Reading a nanobody interface on a LuxR-type domain, one replacement at a time

Target, an HTH luxR-type domain-containing protein from Bacteria: MSQRMLMTIDDLDKTLIDFVIQEKTNTEMAEKTGYSVGYVKRRLAYLFRLFGVKSKVGLVREIYKFNSY
Starting binder, a nanobody: QVQLQESGGGLVQAGGSLRLSCAASGTDFTIYLMGWYRQAPGKEREFVATITYLGSTKYADSVKGRFTISRDNAKNTVYLQMNSLKPEDTAVYYCAVLDARPPLSSYWGQGTQVTVSS

Folding the sequences together gives this model.
């Protein structure tokens, strides 16, 4: 089993997920976190791959599948 | 692995209030979403409320304005303040959490009974 299959979502990742749910722009996220817009975009792309989604809308849908159970 | 302990249920008169608590404990989990569900006798389990890591909330329409979900991230604890209770709120209330580690897994408590008398 590779180390990547055991990775967790860290506090920054959880913060970015919340910002996506709040409909913040990438620029707003960068301002709030102190990271560059480029870094925010790469981290979001990682989260999209991890969750098997293609977009912010897909990410929100995937997270809130929890509410349907 | 992950243990959820609900508390705060009981018998209350209509119009009254109760506060539910649920503490998550164990090892090797990273909680993102916490929530409450309920199941009345003979009915399907239904969504009540959820709260995200930074406090964004969603509520079932039937409880909006009466129930308030909150969380304490330092204690991995979620709360449900239930005001203006109605007999229709009578149910077993379940705490649930979403572990953000892949694969996304949910964990559920044993439930706590809430009974609202008319």

Domains of this family are best known as the DNA-binding parts of bacterial transcription regulators. The site combines helix residues (among them Lys14, Asp18, Leu50, Phe51 and Ile63) with loop residues (Met7 to Ile9 and Lys65 to Ser68). It is therefore largely greasy, with charged spots at Lys14 and Asp18. In the starting binder, CDR1 and CDR2 lie near those two charges, while CDR3 reaches toward Ile9, Leu50, Phe51 and Phe66. Binder numbering simply counts along the chain. Every structure and every binding outcome below is computed, not measured in a laboratory. Each mutant is compared with the running best, which at first is the starting binder.

Trial 1. The replacement is Y53F, in CDR2. The binder's Tyr53 rests its ring on target Lys14, and its backbone hydrogen-bonds to target Asp18. With Y53F in the binder, is the complex predicted to be more or less stable? Result: About equally stable, by prediction; the running best stays as it is. Phe53 keeps both contacts and also touches target Asp11. The likely reason is that the aromatic ring matters here and the tyrosine hydroxyl does not.

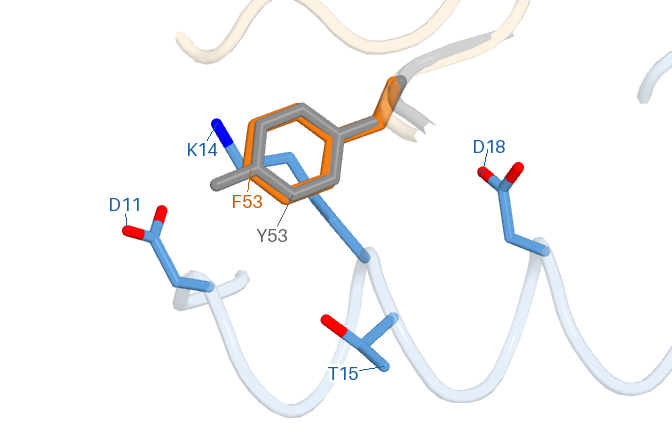
Y53F beside target Asp11, Lys14, Thr15 and Asp18, with the old side chain gray, the new one orange and the target blue. Only one of the repeated predictions is pictured each time, with dashes for its possible hydrogen bonds; the text counts only contacts that most of the models share.

Trial 2. Three replacements arrive together: S56T+L98K+A100G. Binder Ser56, in CDR2, only grazes target Asp18 and Gln22. In CDR3, Leu98 lies against target Phe66 and Ala100 against target Ile9. Is this mutant bad news for predicted binding? Result: No, good news: predicted binding rises, and all three replacements are carried forward. Thr56 now hydrogen-bonds to Asp18 and Gln22. The Lys98 side chain hydrogen-bonds to the backbone of target Glu62, Ile63 and Lys65 while still covering Phe66, and Gly100 pairs backbone to backbone with Ile9. The new polar contacts probably help, but the trial cannot say which replacement matters most.

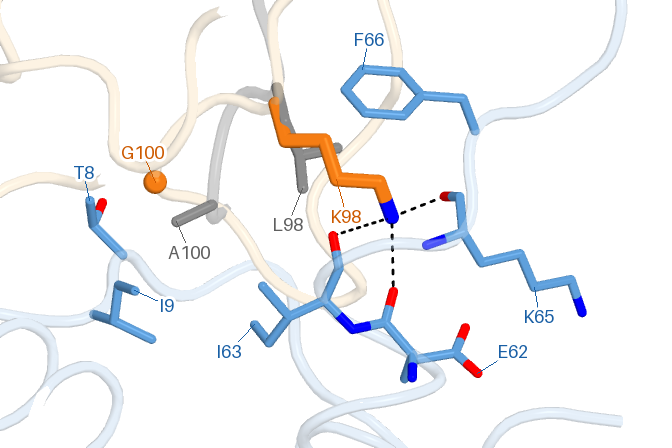
L98K and A100G beside target Thr8, Ile9, Glu62, Ile63, Lys65 and Phe66.

Trial 3. Y53F returns, now in the new running best, where binder Tyr53 sits against target Lys14. Is the Y53F mutant a stronger predicted binder than the running best? Result: No, equivalent by prediction, so Tyr53 stays. Phe53 holds on to Lys14 and adds target Asp11. The same inference holds in this changed background: the ring does the work, and the hydroxyl is dispensable.

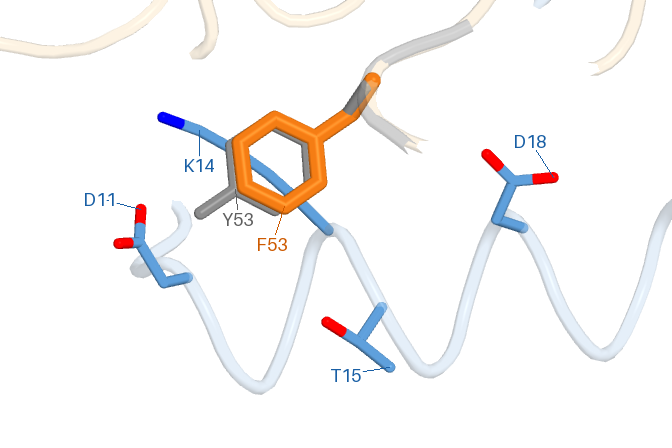
Y53F in the updated binder, beside target Asp11, Lys14, Thr15 and Asp18.

Trial 4. The replacement is L33R, in CDR1. Binder Leu33 is buried against target Ile63, Tyr64 and Phe66. Is the predicted effect of L33R on affinity positive, negative or null? Result: Negative, and by a large margin; Leu33 stays. The mutant gives no reliable bound model, so there are no new contacts to read. A long, positively charged side chain is likely a poor match for a greasy patch that suits leucine.

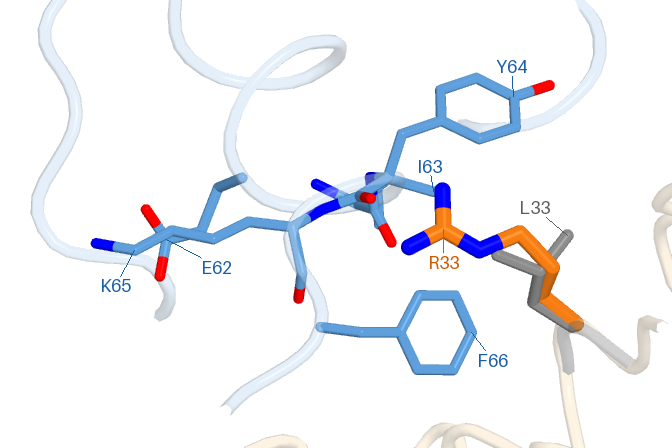
L33R laid onto the earlier binder's pose, beside target Glu62, Ile63, Tyr64, Lys65 and Phe66.

Trial 5. The replacement is P102S, in CDR3. Binder Pro102 touches target Met7, Thr8, Ile9 and Leu50. Pick the right word for this mutant's predicted binding: stronger or weaker? Result: Stronger, by prediction, and P102S is carried forward. Ser102 itself makes no lasting contact with the target. Instead, the neighboring binder Pro103 now meets Thr8 and Ile9, and binder Thr50 meets target Phe66. Perhaps Pro103 simply takes over the greasy role, though the contacts explain the gain only in part.

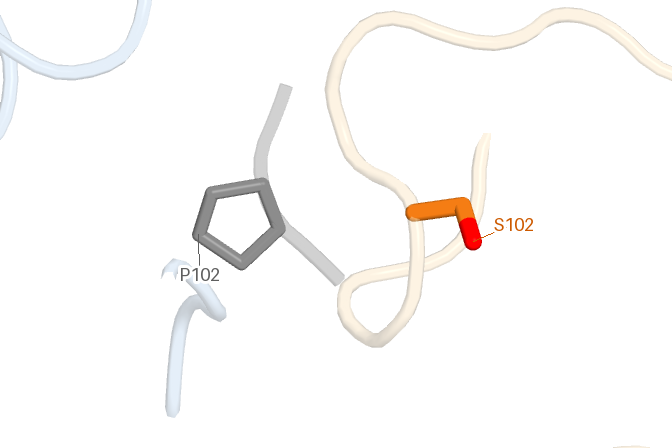
P102S, with the old binder laid onto the new pose and no target residue close enough to draw.

Trial 6. The replacement is P103L, in CDR3. Binder Pro103 nestles among target Thr8, Ile9, Leu50 and Phe51. If P103L goes in, is the complex predicted to be more or less stable? Result: Much less stable, by prediction; Pro103 stays. Leu103 keeps only Ile9 and Phe51. Elsewhere, binder Tyr32 lets go of target Ile9 and Ile63, and the backbone of binder Leu54 loses its hydrogen bond to target Asp18. Leucine is greasy too, so the trouble is probably its different shape rather than its polarity.

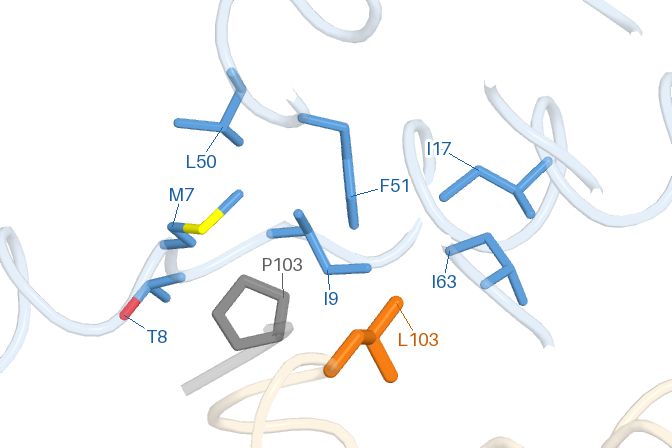
P103L beside target Met7, Thr8, Ile9, Ile17, Leu50, Phe51 and Ile63.

Trial 7. The replacement is T50P, in CDR2. Binder Thr50 leans on target Phe66. Is T50P bad news for predicted binding? Result: Yes, predicted binding suffers, and Thr50 stays. Pro50 touches target Tyr64 instead of Phe66, and binder Pro103 loses target Thr8. Proline's rigid ring may disturb the local fit, but these modest shifts do not fully account for the drop.

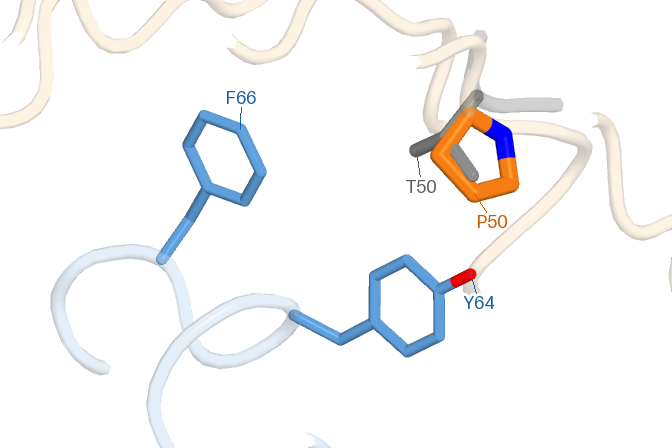
T50P beside target Tyr64 and Phe66.

Trial 8. Three CDR2 replacements come together: Y53L+G55N+T56D. Binder Tyr53 covers target Lys14, Gly55 comes only loosely near target Asp18, and Thr56 hydrogen-bonds to target Asp18 and Gln22. Is this mutant a stronger predicted binder than the running best? Result: No, far weaker by prediction, and none of the three is kept. The model offers no trustworthy bound arrangement. One plausible contributor is Asp56, whose negative charge would face the negative Asp18, but the trial cannot separate the three.

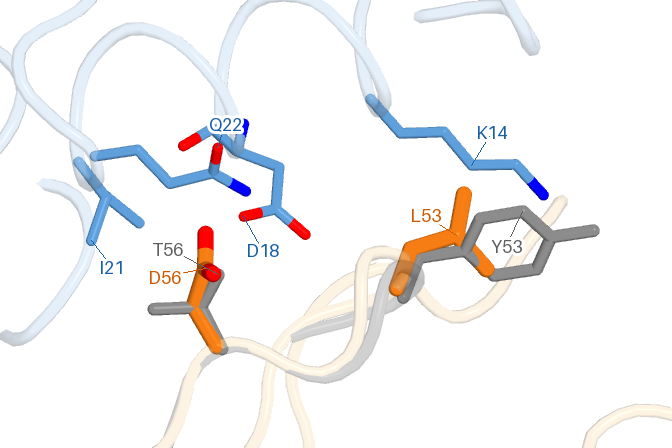
Y53L and T56D laid onto the earlier binder's pose, beside target Lys14, Asp18, Ile21 and Gln22.

Trial 9. The replacement is F29S, in CDR1. Binder Phe29 sits at the edge of the interface and only brushes target Lys14. Is the predicted effect of F29S on affinity positive, negative or null? Result: Positive, and large; F29S is carried forward. Ser29 brushes Lys14 just as lightly. Elsewhere, the backbone of binder Tyr53 hydrogen-bonds to target Asp18 and binder Leu104 reaches target Arg4, while binder Thr50 loses target Phe66. A small polar residue may suit this edge better than a large greasy one, yet the contacts do not explain so large a gain.

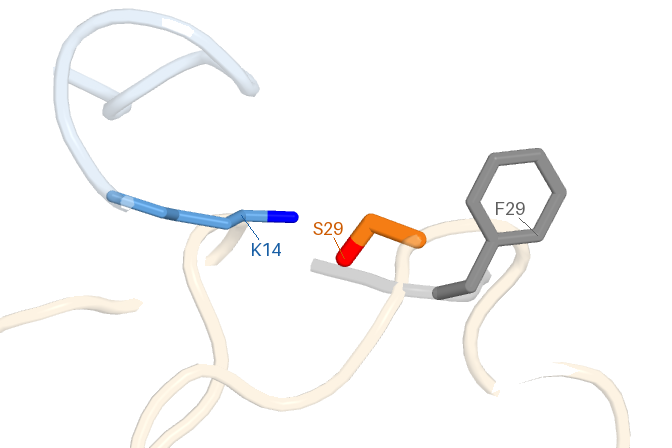
F29S beside target Lys14.

Trial 10. The replacement is L54V, in CDR2. Binder Leu54 fills a space beside target Thr15, Asp18 and Phe19, and its backbone hydrogen-bonds to Asp18. Pick the right word for this mutant's predicted binding: stronger or weaker? Result: Weaker, by prediction; Leu54 stays. Val54 keeps the backbone bond and its contact with Asp18, but Thr15 and Phe19 are lost, as is the backbone bond from binder Tyr53 to Asp18. The likely reason is that valine's shorter side chain covers less of the target.

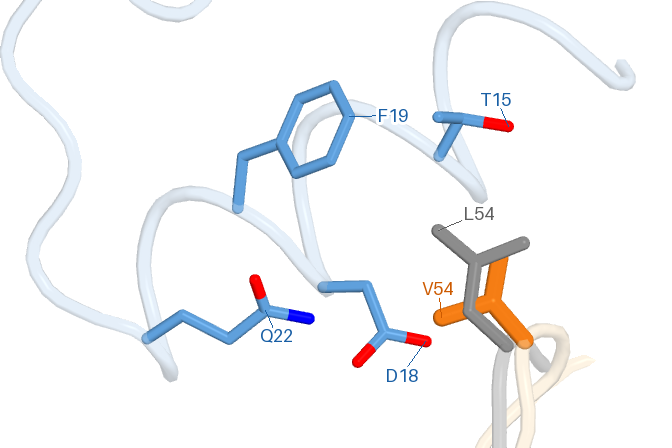
L54V beside target Thr15, Asp18, Phe19 and Gln22.

Trial 11. The replacement is Y53H, in CDR2. Binder Tyr53 now covers target Asp11 and Lys14, and its backbone hydrogen-bonds to target Asp18. With Y53H, is the complex predicted to be more or less stable? Result: Less stable, by prediction; Tyr53 stays. His53 merely skims Lys14 and Asp18, and binder Leu104 loses target Leu50. Histidine's ring is smaller and more polar, so it probably replaces the broad surface of tyrosine poorly, whereas phenylalanine keeps that surface.

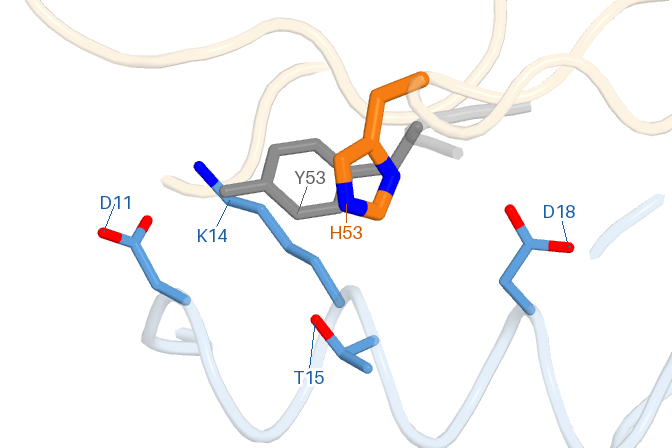
Y53H beside target Asp11, Lys14, Thr15 and Asp18.

Trial 12. The replacement is G55K, in CDR2. Binder Gly55 passes close to target Asp18 without settling on it. Is G55K bad news for predicted binding? Result: No, it is neutral news by prediction, and Gly55 stays. Lys55 comes no closer to a firm contact than glycine does. Its positive charge could in principle attract Asp18, but the model shows no settled pairing, which fits the absence of a gain.

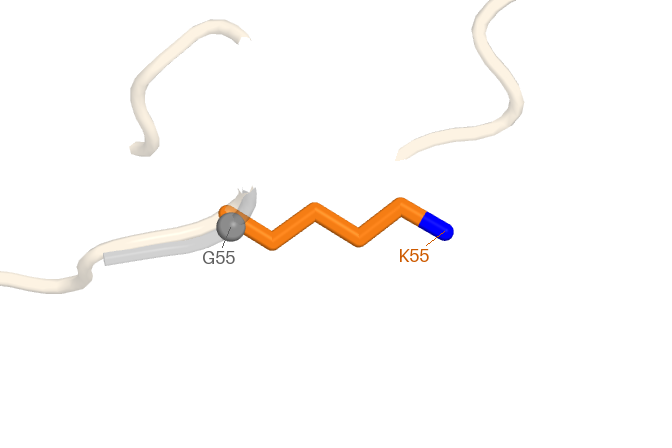
G55K, with no target residue close enough to draw.

Trial 13. The replacement is L54P, in CDR2. Binder Leu54 still covers target Thr15, Asp18 and Phe19, with its backbone bonded to Asp18. Is the L54P mutant a stronger predicted binder than the running best? Result: No, far weaker by prediction; Leu54 stays. Pro54 keeps only its side-chain contact with Asp18. Its own backbone bond to Asp18 disappears, and so does the one from binder Tyr53. Losing both the greasy reach and the backbone bond probably explains why the predicted damage exceeds that of valine, which keeps the bond.

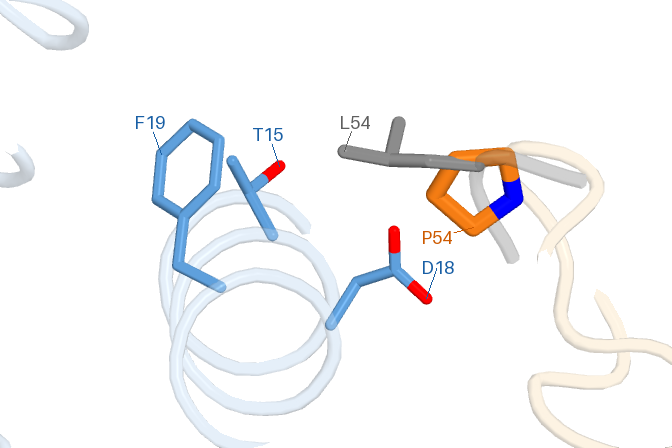
L54P beside target Thr15, Asp18 and Phe19.

Trial 14. The replacement is L104Y, in CDR3. Binder Leu104 lies against target Arg4, Leu50 and Phe51. Is the predicted effect of L104Y on affinity positive, negative or null? Result: Negative, and large; Leu104 stays. The Tyr104 side chain hydrogen-bonds to the backbone of target Leu50, Phe51 and Gly52, and its own backbone bonds to target Asn67. Yet Arg4 is lost, the backbone pairing of binder Gly100 with target Ile9 breaks, and binder Pro103 leaves target Met7. The bulkier, more polar residue probably upsets its surroundings more than its new bonds repay.

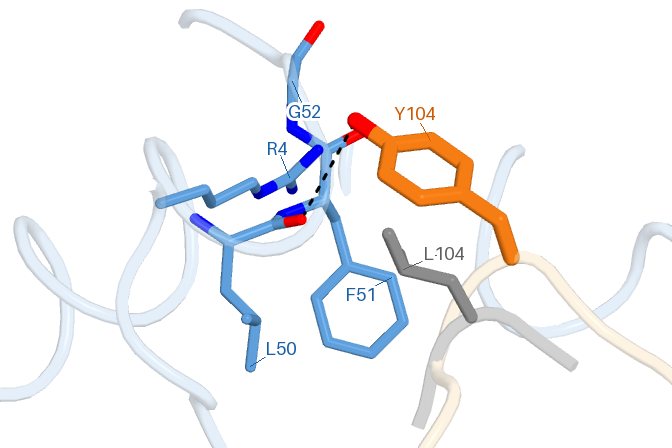
L104Y beside target Arg4, Leu50, Phe51 and Gly52.

Trial 15. The replacement is Y32G, in CDR1. Binder Tyr32 spreads over target Ile9, Lys14, Ile17 and Ile63. Pick the right word for this mutant's predicted binding: stronger or weaker? Result: Much weaker, by prediction; Tyr32 stays. No dependable bound model emerges. Glycine has no side chain to cover those four residues, which is probably reason enough.

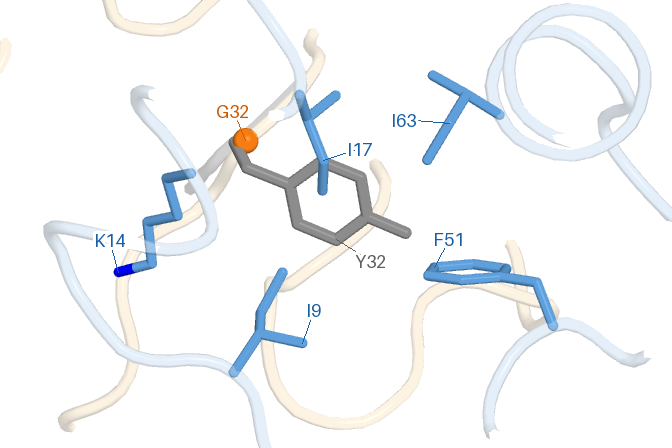
Y32G laid onto the earlier binder's pose, beside target Ile9, Lys14, Ile17, Phe51 and Ile63.

Trial 16. Three replacements come together: Y53R+K98S+P103L. Binder Tyr53 covers target Asp11 and Lys14. The Lys98 side chain hydrogen-bonds to the backbone of target Glu62, Ile63 and Lys65, and Pro103 touches target Met7, Thr8, Ile9 and Leu50. Is the complex predicted to be more or less stable? Result: Much less stable, by prediction, and none of the three is kept. Again the model settles on no credible pose. P103L alone is also strongly unfavorable in an earlier background, so it may contribute here, but the shares of Y53R and K98S remain unknown.

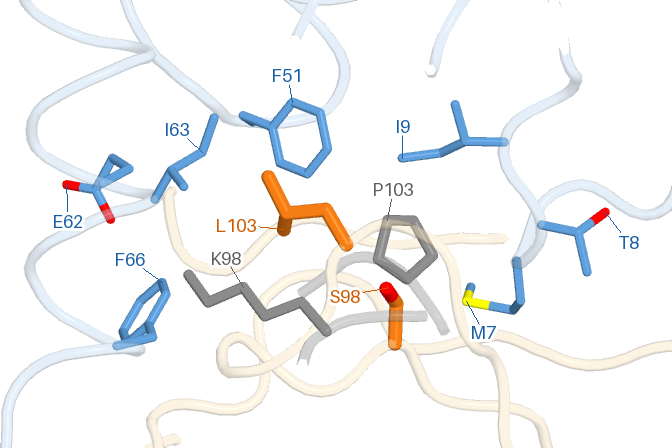
K98S and P103L beside target Met7, Thr8, Ile9, Phe51, Glu62, Ile63 and Phe66.

The overall best is the mutant from trial 9, which carries F29S+S56T+L98K+A100G+P102S and is predicted to bind far better than the starting binder.

Final binder: QVQLQESGGGLVQAGGSLRLSCAASGTDSTIYLMGWYRQAPGKEREFVATITYLGTTKYADSVKGRFTISRDNAKNTVYLQMNSLKPEDTAVYYCAVKDGRSPLSSYWGQGTQVTVSS

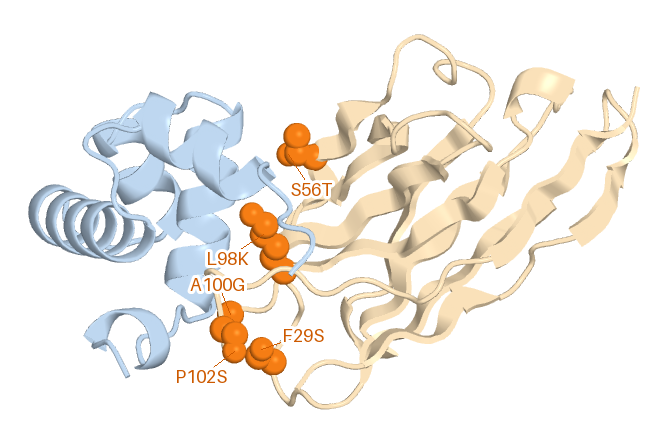
The whole final complex, with the target pale blue, the binder pale orange and the side chains that differ from the start shown as orange spheres.

What does this target want from a binder? The predictions favor a greasy core ringed by well-placed polar contacts. Tyr32 and Leu33 carry CDR1: position 32 needs a side chain with real surface, and position 33 favors a greasy one over arginine. At position 53 a full-sized aromatic ring serves well, with or without its hydroxyl, while histidine falls short. Position 54 favors leucine, since valine covers less and proline also gives up the backbone bond to target Asp18. In CDR3, Pro103 and Leu104 fit the greasy surface around target Ile9, Leu50 and Phe51, and even leucine at 103 or tyrosine at 104 is predicted to cost a great deal.

Around that core, Thr56, Lys98 and Gly100 form attractive polar contacts, though they arrived together and their separate worth is untested. Serine is favored over the original residue at 29 and at 102, for reasons the contacts only partly reveal. Position 55 tolerates lysine without benefit. The predictions advise against proline at 50 or 54 and a charged side chain at 33, and they urge caution about a negative charge at 56, near Asp18, which was tried only in company.